The target is a Mut7-C RNase domain-containing protein from Roseivirga, and the sequence used may represent just one domain. The site lies mainly along its C-terminal helix and the residue that ends the chain. The binder is an antibody Fv, numbered sequentially along its heavy and light chains.

Target sequence: MRCSSGKIQYDSQQLAEDALIDQHIYKGFAEHQGPQNVYECRDCGYWHMTSKNAERLPRLQEMIDSGEMRKKQQASQWERRF

Starting Fv: VH: EVQLQQSGAELVRPGALVKLSCKASGFILIEYDLHWVKQRPEQGLEWIGWIDPDTGDTIYDPRFRGKASITADTSSNTAYLQLSSLTSEDAAVYYCATRVKRGGISRNYWGQGTTLTVSA VL: DIQMTQSPSSLFASLGGKVTITCKASQDIDKYVAWFQHKPGKGPRLLIHYASTLAPGIPSRFSGSGSGRDYSFSISNLEPEDIATYYCLQLFTDPTFGGGTKLEIK

The two are predicted to dock like this:
């Protein structure tokens, strides 16, 4: 489902956050690449991801700081490559 | 059809060097990763290592560093496993394996295996 | 260096029966485990990946489950073609196979 802006619409904040984390794991983004947070869109009322001027989602930052994001990214690559 | 065709059985002497091949057909090797796996009847399957044929980057299990060398020749669509300083511990069946995406479906493929015998 | 402890090393079962094989990882592997079938003279065959997802074309009598360090693989309604050695493979770090389970059917 897509907003008139062309962005994917998420029914809730939690769904958007989960999708953001999954995208970082699957795409293997470096710390400063990809979407950094989510927001509620005033135009469509749904949630979107953003990489612009956003404070990083606390959950994403915690995973980066602990090394969990890098471990999950490596595991995702092995699972897809074998 | 996707296939990995491995070279034929080898009989070699201790201390020798051997190079095994794995030819890809039905897909372009440079676009995918490739693994090598060792199988001995009483030790089961052991992962040897991996190569990205596009970059030549490799990763090896620590038990195979200094023993195994993985290369790829993208022009011949073939990957290689070189084993040096052969001993009876190297006598095994060796497999190449990959995961190929076709029509939106990702499938795991293995070669038929190459038997290596080491004898004086 | 994740070790996978697979049990049992061998088992006998009856046609139409059910068997369960387990793997215990030396650390949490977050469901990054696959299960393979290996028959002599052939390359291994992927059955299950990501702990519980059937590989394409694999019948539903094969199943997998688990989380953390503890994982299980089951075959129900055993058929003669199921005579093989079965392996778990962890993919959380550099890949590591379990020791294997040889299944024989009476």

All structures and effects on binding are computed, and none has been tested experimentally. Each variant is built on and compared with the reference, the best design up to that point.

Heavy Asp33Met replaces a CDR-H1 residue that lies against target Arg81 and forms a salt bridge with it. The variant is predicted to bind more weakly and is not carried forward. Its position on the target is uncertain, but methionine cannot pair with the arginine's charge, which probably accounts for the loss.

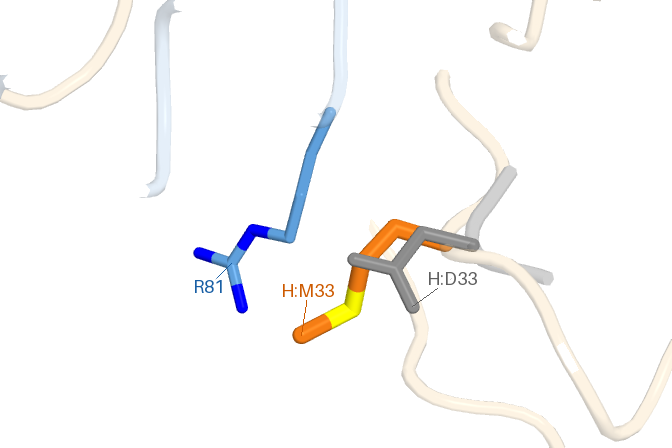
Heavy Asp33Met near target Arg81, overlaid on the reference pose, with the old side chain gray, the new one orange and the target blue. In every panel, a dashed line is a polar contact in that particular model; the text counts only contacts that most of the models share.

Heavy Asn108Leu in CDR-H3 is combined with light Tyr50His in CDR-L2. The original residues only graze target Phe82 and Glu79, respectively. The modelled interface improves, and this variant becomes the reference. Leucine packs against Phe82, while histidine contacts and hydrogen-bonds to Glu79, which loses its bond to light His49. Heavy Trp47 and light Pro95 also reach Phe82. Both new residues suit their partners chemically, but their contributions cannot be separated.

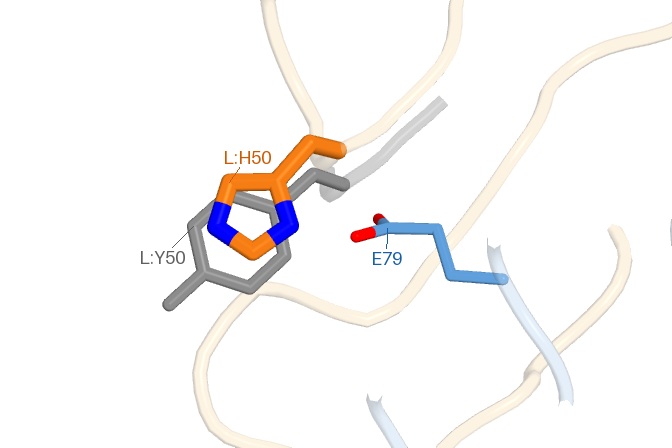
Light Tyr50His beside target Glu79.

Light Asp94Pro removes a CDR-L3 residue that hydrogen-bonds to target Trp78. The mutation is expected to enhance affinity and is retained. Proline makes no consistent contact itself, but light Phe92 now rests against target Lys71 and Lys72, and light Asp30 against Lys72, while heavy Trp110 leaves Phe82. Proline may stiffen the loop in a shape that fits the helix.

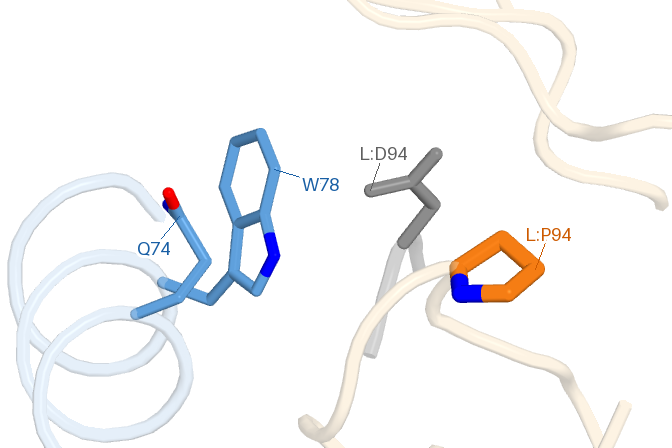
Light Asp94Pro with target Gln74 and Trp78.

Light His50Glu exchanges the histidine that hydrogen-bonds to target Glu79 for an acid. The variant is predicted to bind much more weakly, so histidine stays. No reliable binding arrangement emerges, plausibly because a hydrogen-bond donor has given way to a carboxylate that repels Glu79.

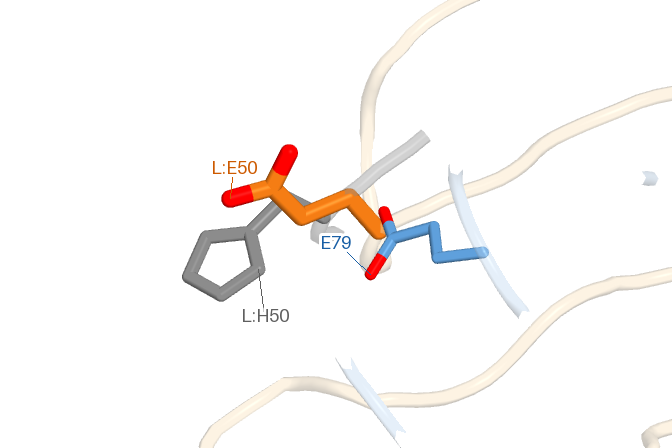
Light His50Glu beside target Glu79.

Light Tyr32Ser and light Leu89Ile are introduced together. The CDR-L1 tyrosine covers target Ala75, Ser76 and Glu79, and the CDR-L3 leucine touches Phe82. The modelled interface deteriorates sharply, and the pair is discarded. The complex is poorly defined. Serine gives up a broad aromatic surface and isoleucine branches closer to the backbone, so either could disturb the fit.

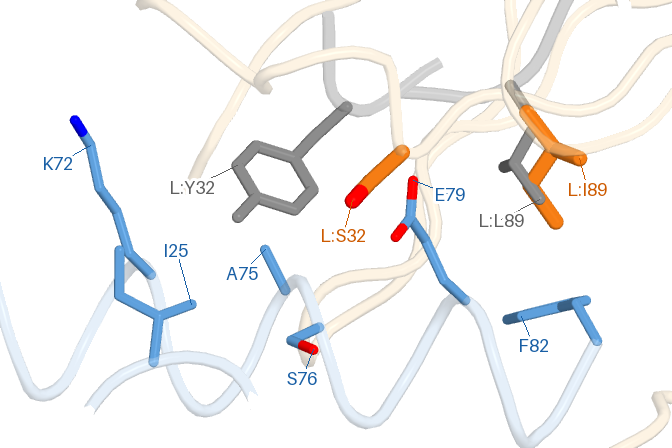
Light Tyr32Ser and Leu89Ile overlaid on the reference pose, with target Lys72, Ala75, Ser76, Glu79 and Phe82.

Heavy His35Phe is paired with light Leu91Phe. The CDR-H1 histidine contacts target Trp78 and Phe82 and hydrogen-bonds to the Arg81 backbone, while the CDR-L3 leucine lies against Trp78, Glu79 and Phe82. A large reduction in affinity is expected, and neither mutation is kept. The Fv cannot be placed with confidence. The larger rings may crowd the target's aromatic residues, and phenylalanine cannot supply the histidine's hydrogen bond.

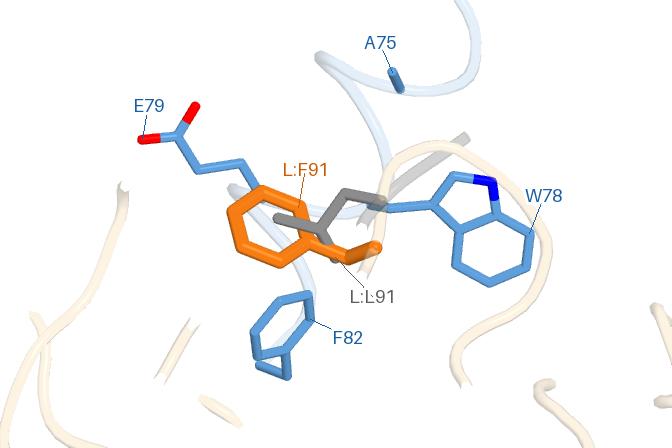
Light Leu91Phe among target Ala75, Trp78, Glu79 and Phe82.

Light Leu89Trp and light Pro95Arg alter CDR-L3, where the leucine touches target Phe82 and the proline touches both Trp78 and Phe82. Predicted binding is far weaker, leaving the reference unchanged. No dependable structure results. Excess bulk, a charge in a nonpolar pocket or a loosened loop could each be responsible.

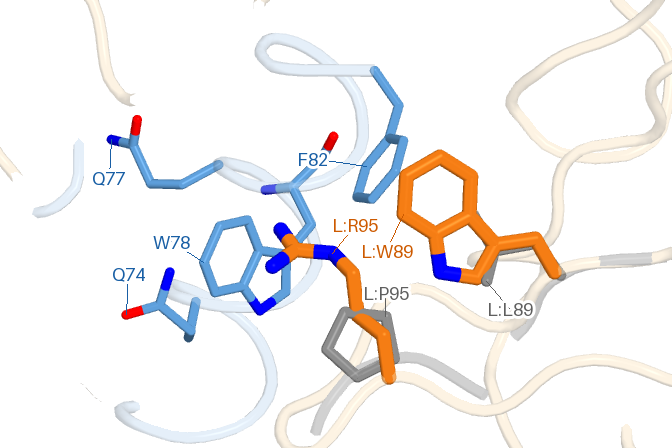
Light Leu89Trp and Pro95Arg overlaid on the reference pose, with target Gln74, Gln77, Trp78 and Phe82.

Light Pro95Asp changes the same proline, next to target Trp78 and Phe82, on its own. The modelled interface deteriorates severely, and proline is retained. The binding mode is again unresolved. Since this variant and the arginine-containing one fare alike, the position probably needs proline's nonpolar ring or its backbone constraint, and neither charge offers a substitute.

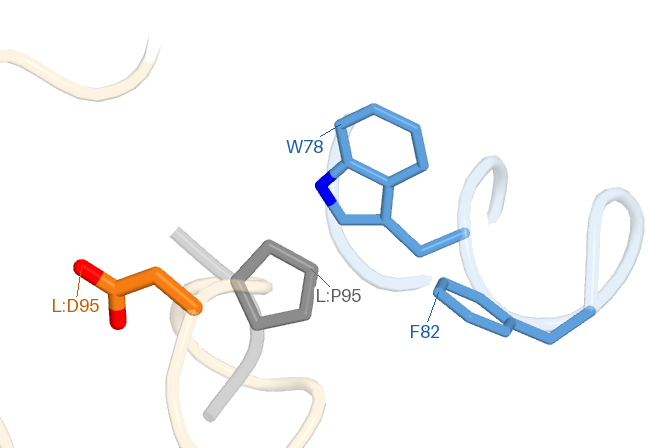
Light Pro95Asp overlaid on the reference pose, with target Trp78 and Phe82.

Heavy His35Asp puts a short acid in place of the ring that contacts target Trp78 and Phe82 and bonds to the Arg81 backbone. This mutation is expected to reduce affinity and is dropped. Aspartate makes only marginal contact with those residues. Heavy Ile59 also loses Trp78, and heavy Trp47 and light Pro95 lose Phe82, suggesting that histidine helps seat both target rings.

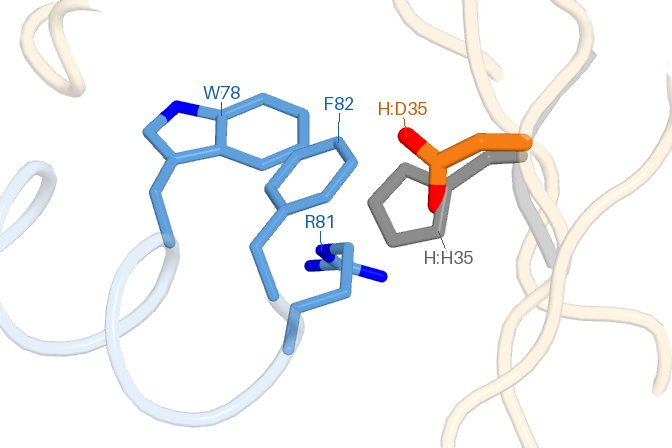
Heavy His35Asp with target Trp78, Arg81 and Phe82.

Heavy Arg99Lys and heavy Val100Ile change adjacent CDR-H3 residues. The arginine lies along target Arg81 and Phe82 and hydrogen-bonds to the backbone of Arg80 and Phe82, whereas the valine has no persistent target contact. The variant is predicted to bind more tightly and becomes the reference. Lysine keeps the packing and the bond to Phe82 but not that to Arg80, and isoleucine remains out of contact. Heavy Asp33 and light His50 each lose some contact while keeping a polar link to the target. These changes do not explain the gain, which cannot be assigned to either mutation.

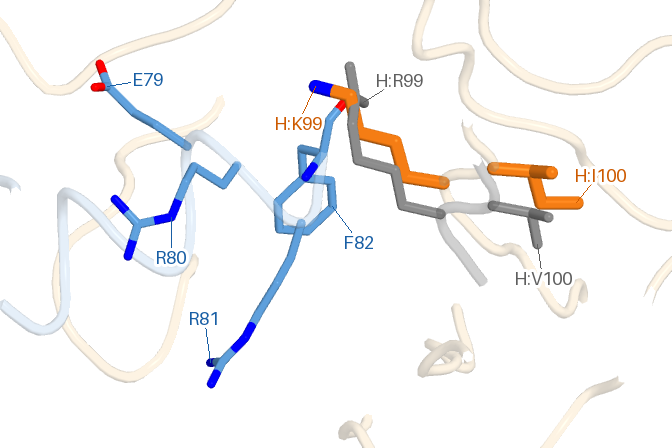
Heavy Arg99Lys and Val100Ile near target Glu79, Arg80, Arg81 and Phe82.

Heavy Leu108Phe accompanies light Thr93Asn. The leucine rests on target Phe82, and the CDR-L3 threonine hydrogen-bonds to Gln74 and Trp78. The pair is expected to reduce affinity greatly and is set aside. Phenylalanine still meets Phe82, but asparagine loses the hydrogen bonds and only brushes Trp78. Despite new contacts from light His50 and Pro94, heavy His35 draws away from Trp78 and heavy Trp47 from Phe82. The lost bonds, the larger ring or both may unsettle the pocket.

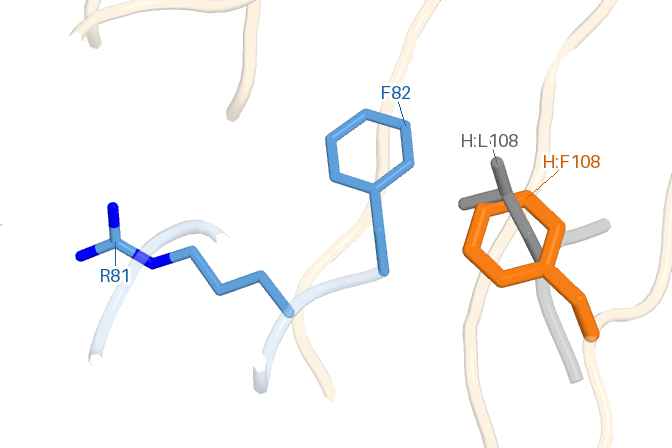
Heavy Leu108Phe with target Arg81 and Phe82.

Heavy Leu108Met and light Leu91Lys replace leucines that both touch target Phe82, the light one also contacting Trp78 and Glu79. The modelled interface deteriorates markedly, and the reference stands. Methionine maintains contact with Phe82. Lysine gains a salt bridge to Glu79 and a bond to the Phe82 backbone but no longer packs against Phe82, and light His50 loses its hydrogen bond to Glu79. Burying a charge may cost more than the new bonds return, although methionine could also contribute.

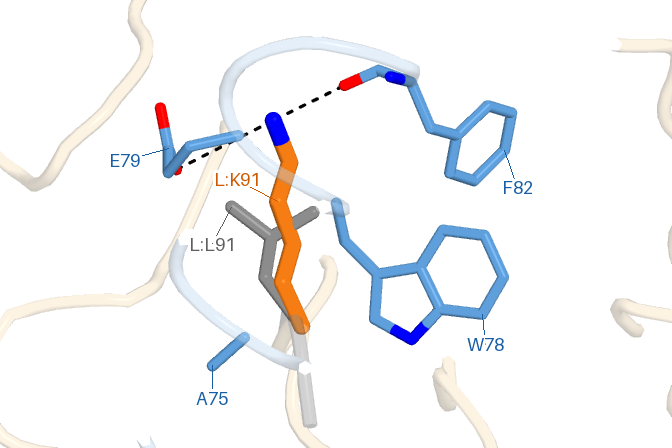
Light Leu91Lys among target Ala75, Trp78, Glu79 and Phe82.

Heavy Trp50Ser is combined with heavy Lys99Leu. The CDR-H2 tryptophan lies against target Trp78 and Arg81, while the lysine contacts Arg81 and Phe82 and bonds to the Phe82 backbone. This variant is predicted to bind far more weakly and is not kept. Its docking is uncertain. It removes both an aromatic wall and a positive charge near the target's C-terminus, either of which could matter.

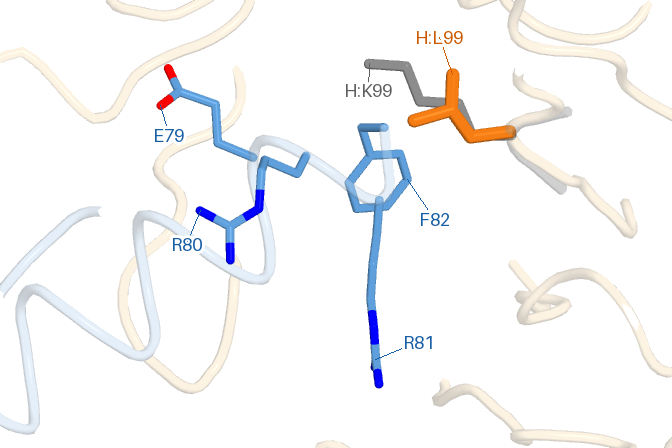
Heavy Lys99Leu near target Glu79, Arg80, Arg81 and Phe82.

Heavy Leu108Arg substitutes a long, charged side chain for the leucine against target Phe82. Affinity is expected to fall steeply, so leucine remains. Arginine still contacts Phe82 and adds a hydrogen bond to its backbone, but heavy Lys99 no longer packs there. The arginine may crowd or repel this lysine at a position better suited to a compact nonpolar group.

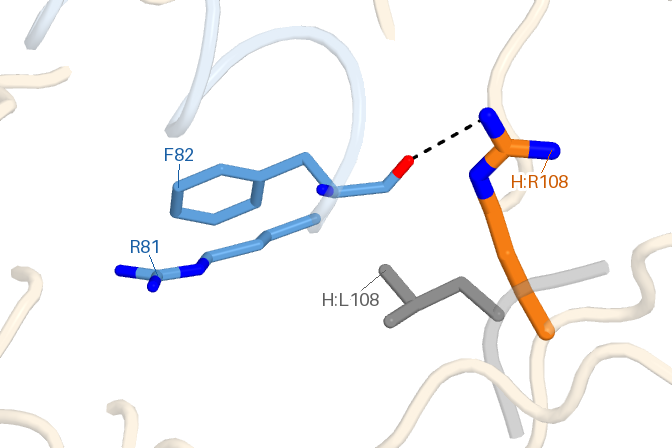
Heavy Leu108Arg with target Arg81 and Phe82.

Light Asp30Ala shortens a CDR-L1 residue that touches target Lys72 and forms a salt bridge with it. Predicted binding is essentially unchanged, and the reference keeps aspartate. Alanine scarcely reaches Lys72. The bridge apparently contributes little, perhaps because water competes for both charges at the edge of the interface.

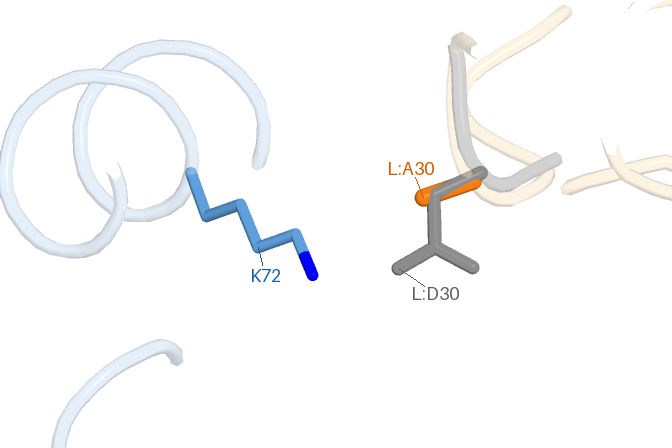
Light Asp30Ala beside target Lys72.

Light Phe92His changes the CDR-L3 ring that lies across target Lys71, Lys72 and Ala75. The modelled interface deteriorates greatly, and phenylalanine stays. No well-defined complex is obtained. The smaller, more polar histidine is probably a poorer match for the alanine and the hydrocarbon stems of the lysines.

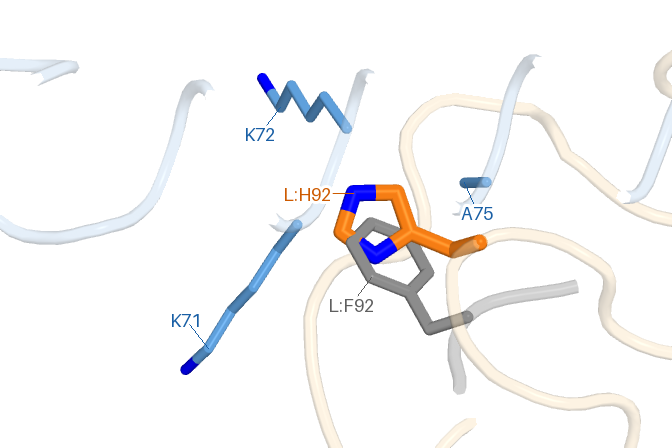
Light Phe92His overlaid on the reference pose, with target Lys71, Lys72 and Ala75.

Heavy Leu108Ile replaces the leucine on target Phe82 with its isomer. The variant is predicted to bind much more weakly and is discarded. Isoleucine still touches Phe82, and heavy Asp33 and Lys99 gain contacts, but heavy His35 loses its bond to the Arg81 backbone and heavy Ile59 leaves Trp78. Together with the phenylalanine, methionine and arginine variants, this suggests that leucine's exact shape matters and that hydrophobicity alone is insufficient.

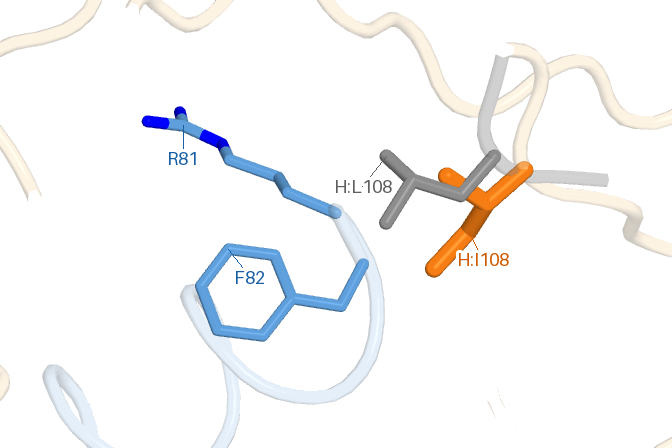
Heavy Leu108Ile with target Arg81 and Phe82.

Heavy His35Tyr enlarges the ring that contacts target Trp78 and Phe82 and bonds to the Arg81 backbone. The mutation is expected to reduce affinity substantially and is not adopted. No trustworthy placement is found. In keeping with the phenylalanine and aspartate variants, the site seems to need a small ring that can both pack and hydrogen-bond.

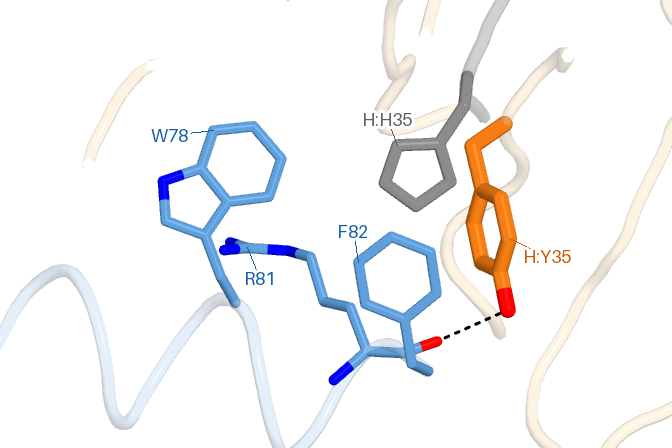
Heavy His35Tyr with target Trp78, Arg81 and Phe82.

The best design overall carries heavy Arg99Lys, Val100Ile and Asn108Leu with light Tyr50His and Asp94Pro. It is predicted to bind much more tightly than the starting Fv, although its modelled interface is only moderately certain.

Final Fv: VH: EVQLQQSGAELVRPGALVKLSCKASGFILIEYDLHWVKQRPEQGLEWIGWIDPDTGDTIYDPRFRGKASITADTSSNTAYLQLSSLTSEDAAVYYCATKIKRGGISRLYWGQGTTLTVSA VL: DIQMTQSPSSLFASLGGKVTITCKASQDIDKYVAWFQHKPGKGPRLLIHHASTLAPGIPSRFSGSGSGRDYSFSISNLEPEDIATYYCLQLFTPPTFGGGTKLEIK

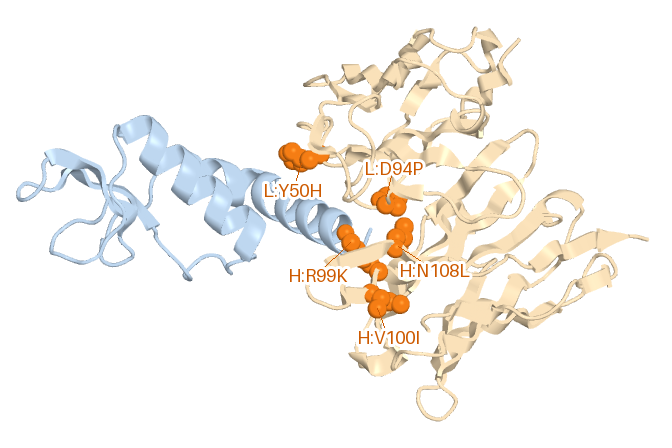
The final complex, with the target pale blue, the Fv pale orange and side chains that differ from the start as orange spheres.

The predictions favor a closely fitted, largely nonpolar pocket around target Trp78 and Phe82. It is lined by heavy His35, Trp47, Trp50, Ile59 and Leu108 and light Leu89, Leu91 and Pro95. Histidine at heavy 35, leucine at heavy 108 and proline at light 95 each outperform their individually tested replacements, whereas evidence for the other pocket positions comes from paired mutations or contacts alone.

Around this pocket, the models favor an acid at heavy 33 facing target Arg81, histidine at light 50 facing Glu79, and a nonpolar ring at light 92 over Lys71, Lys72 and Ala75. Proline at light 94 helps without a steady contact of its own. Less directly, the results support lysine at heavy 99 by the Phe82 backbone, tyrosine at light 32 along the helix, and threonine at light 93 bonding to Gln74 and Trp78. The salt bridge to Lys72 appears dispensable. The predictions disfavor an acid facing Glu79, and added bulk, altered branching or new charges within the pocket, even where these create extra hydrogen bonds.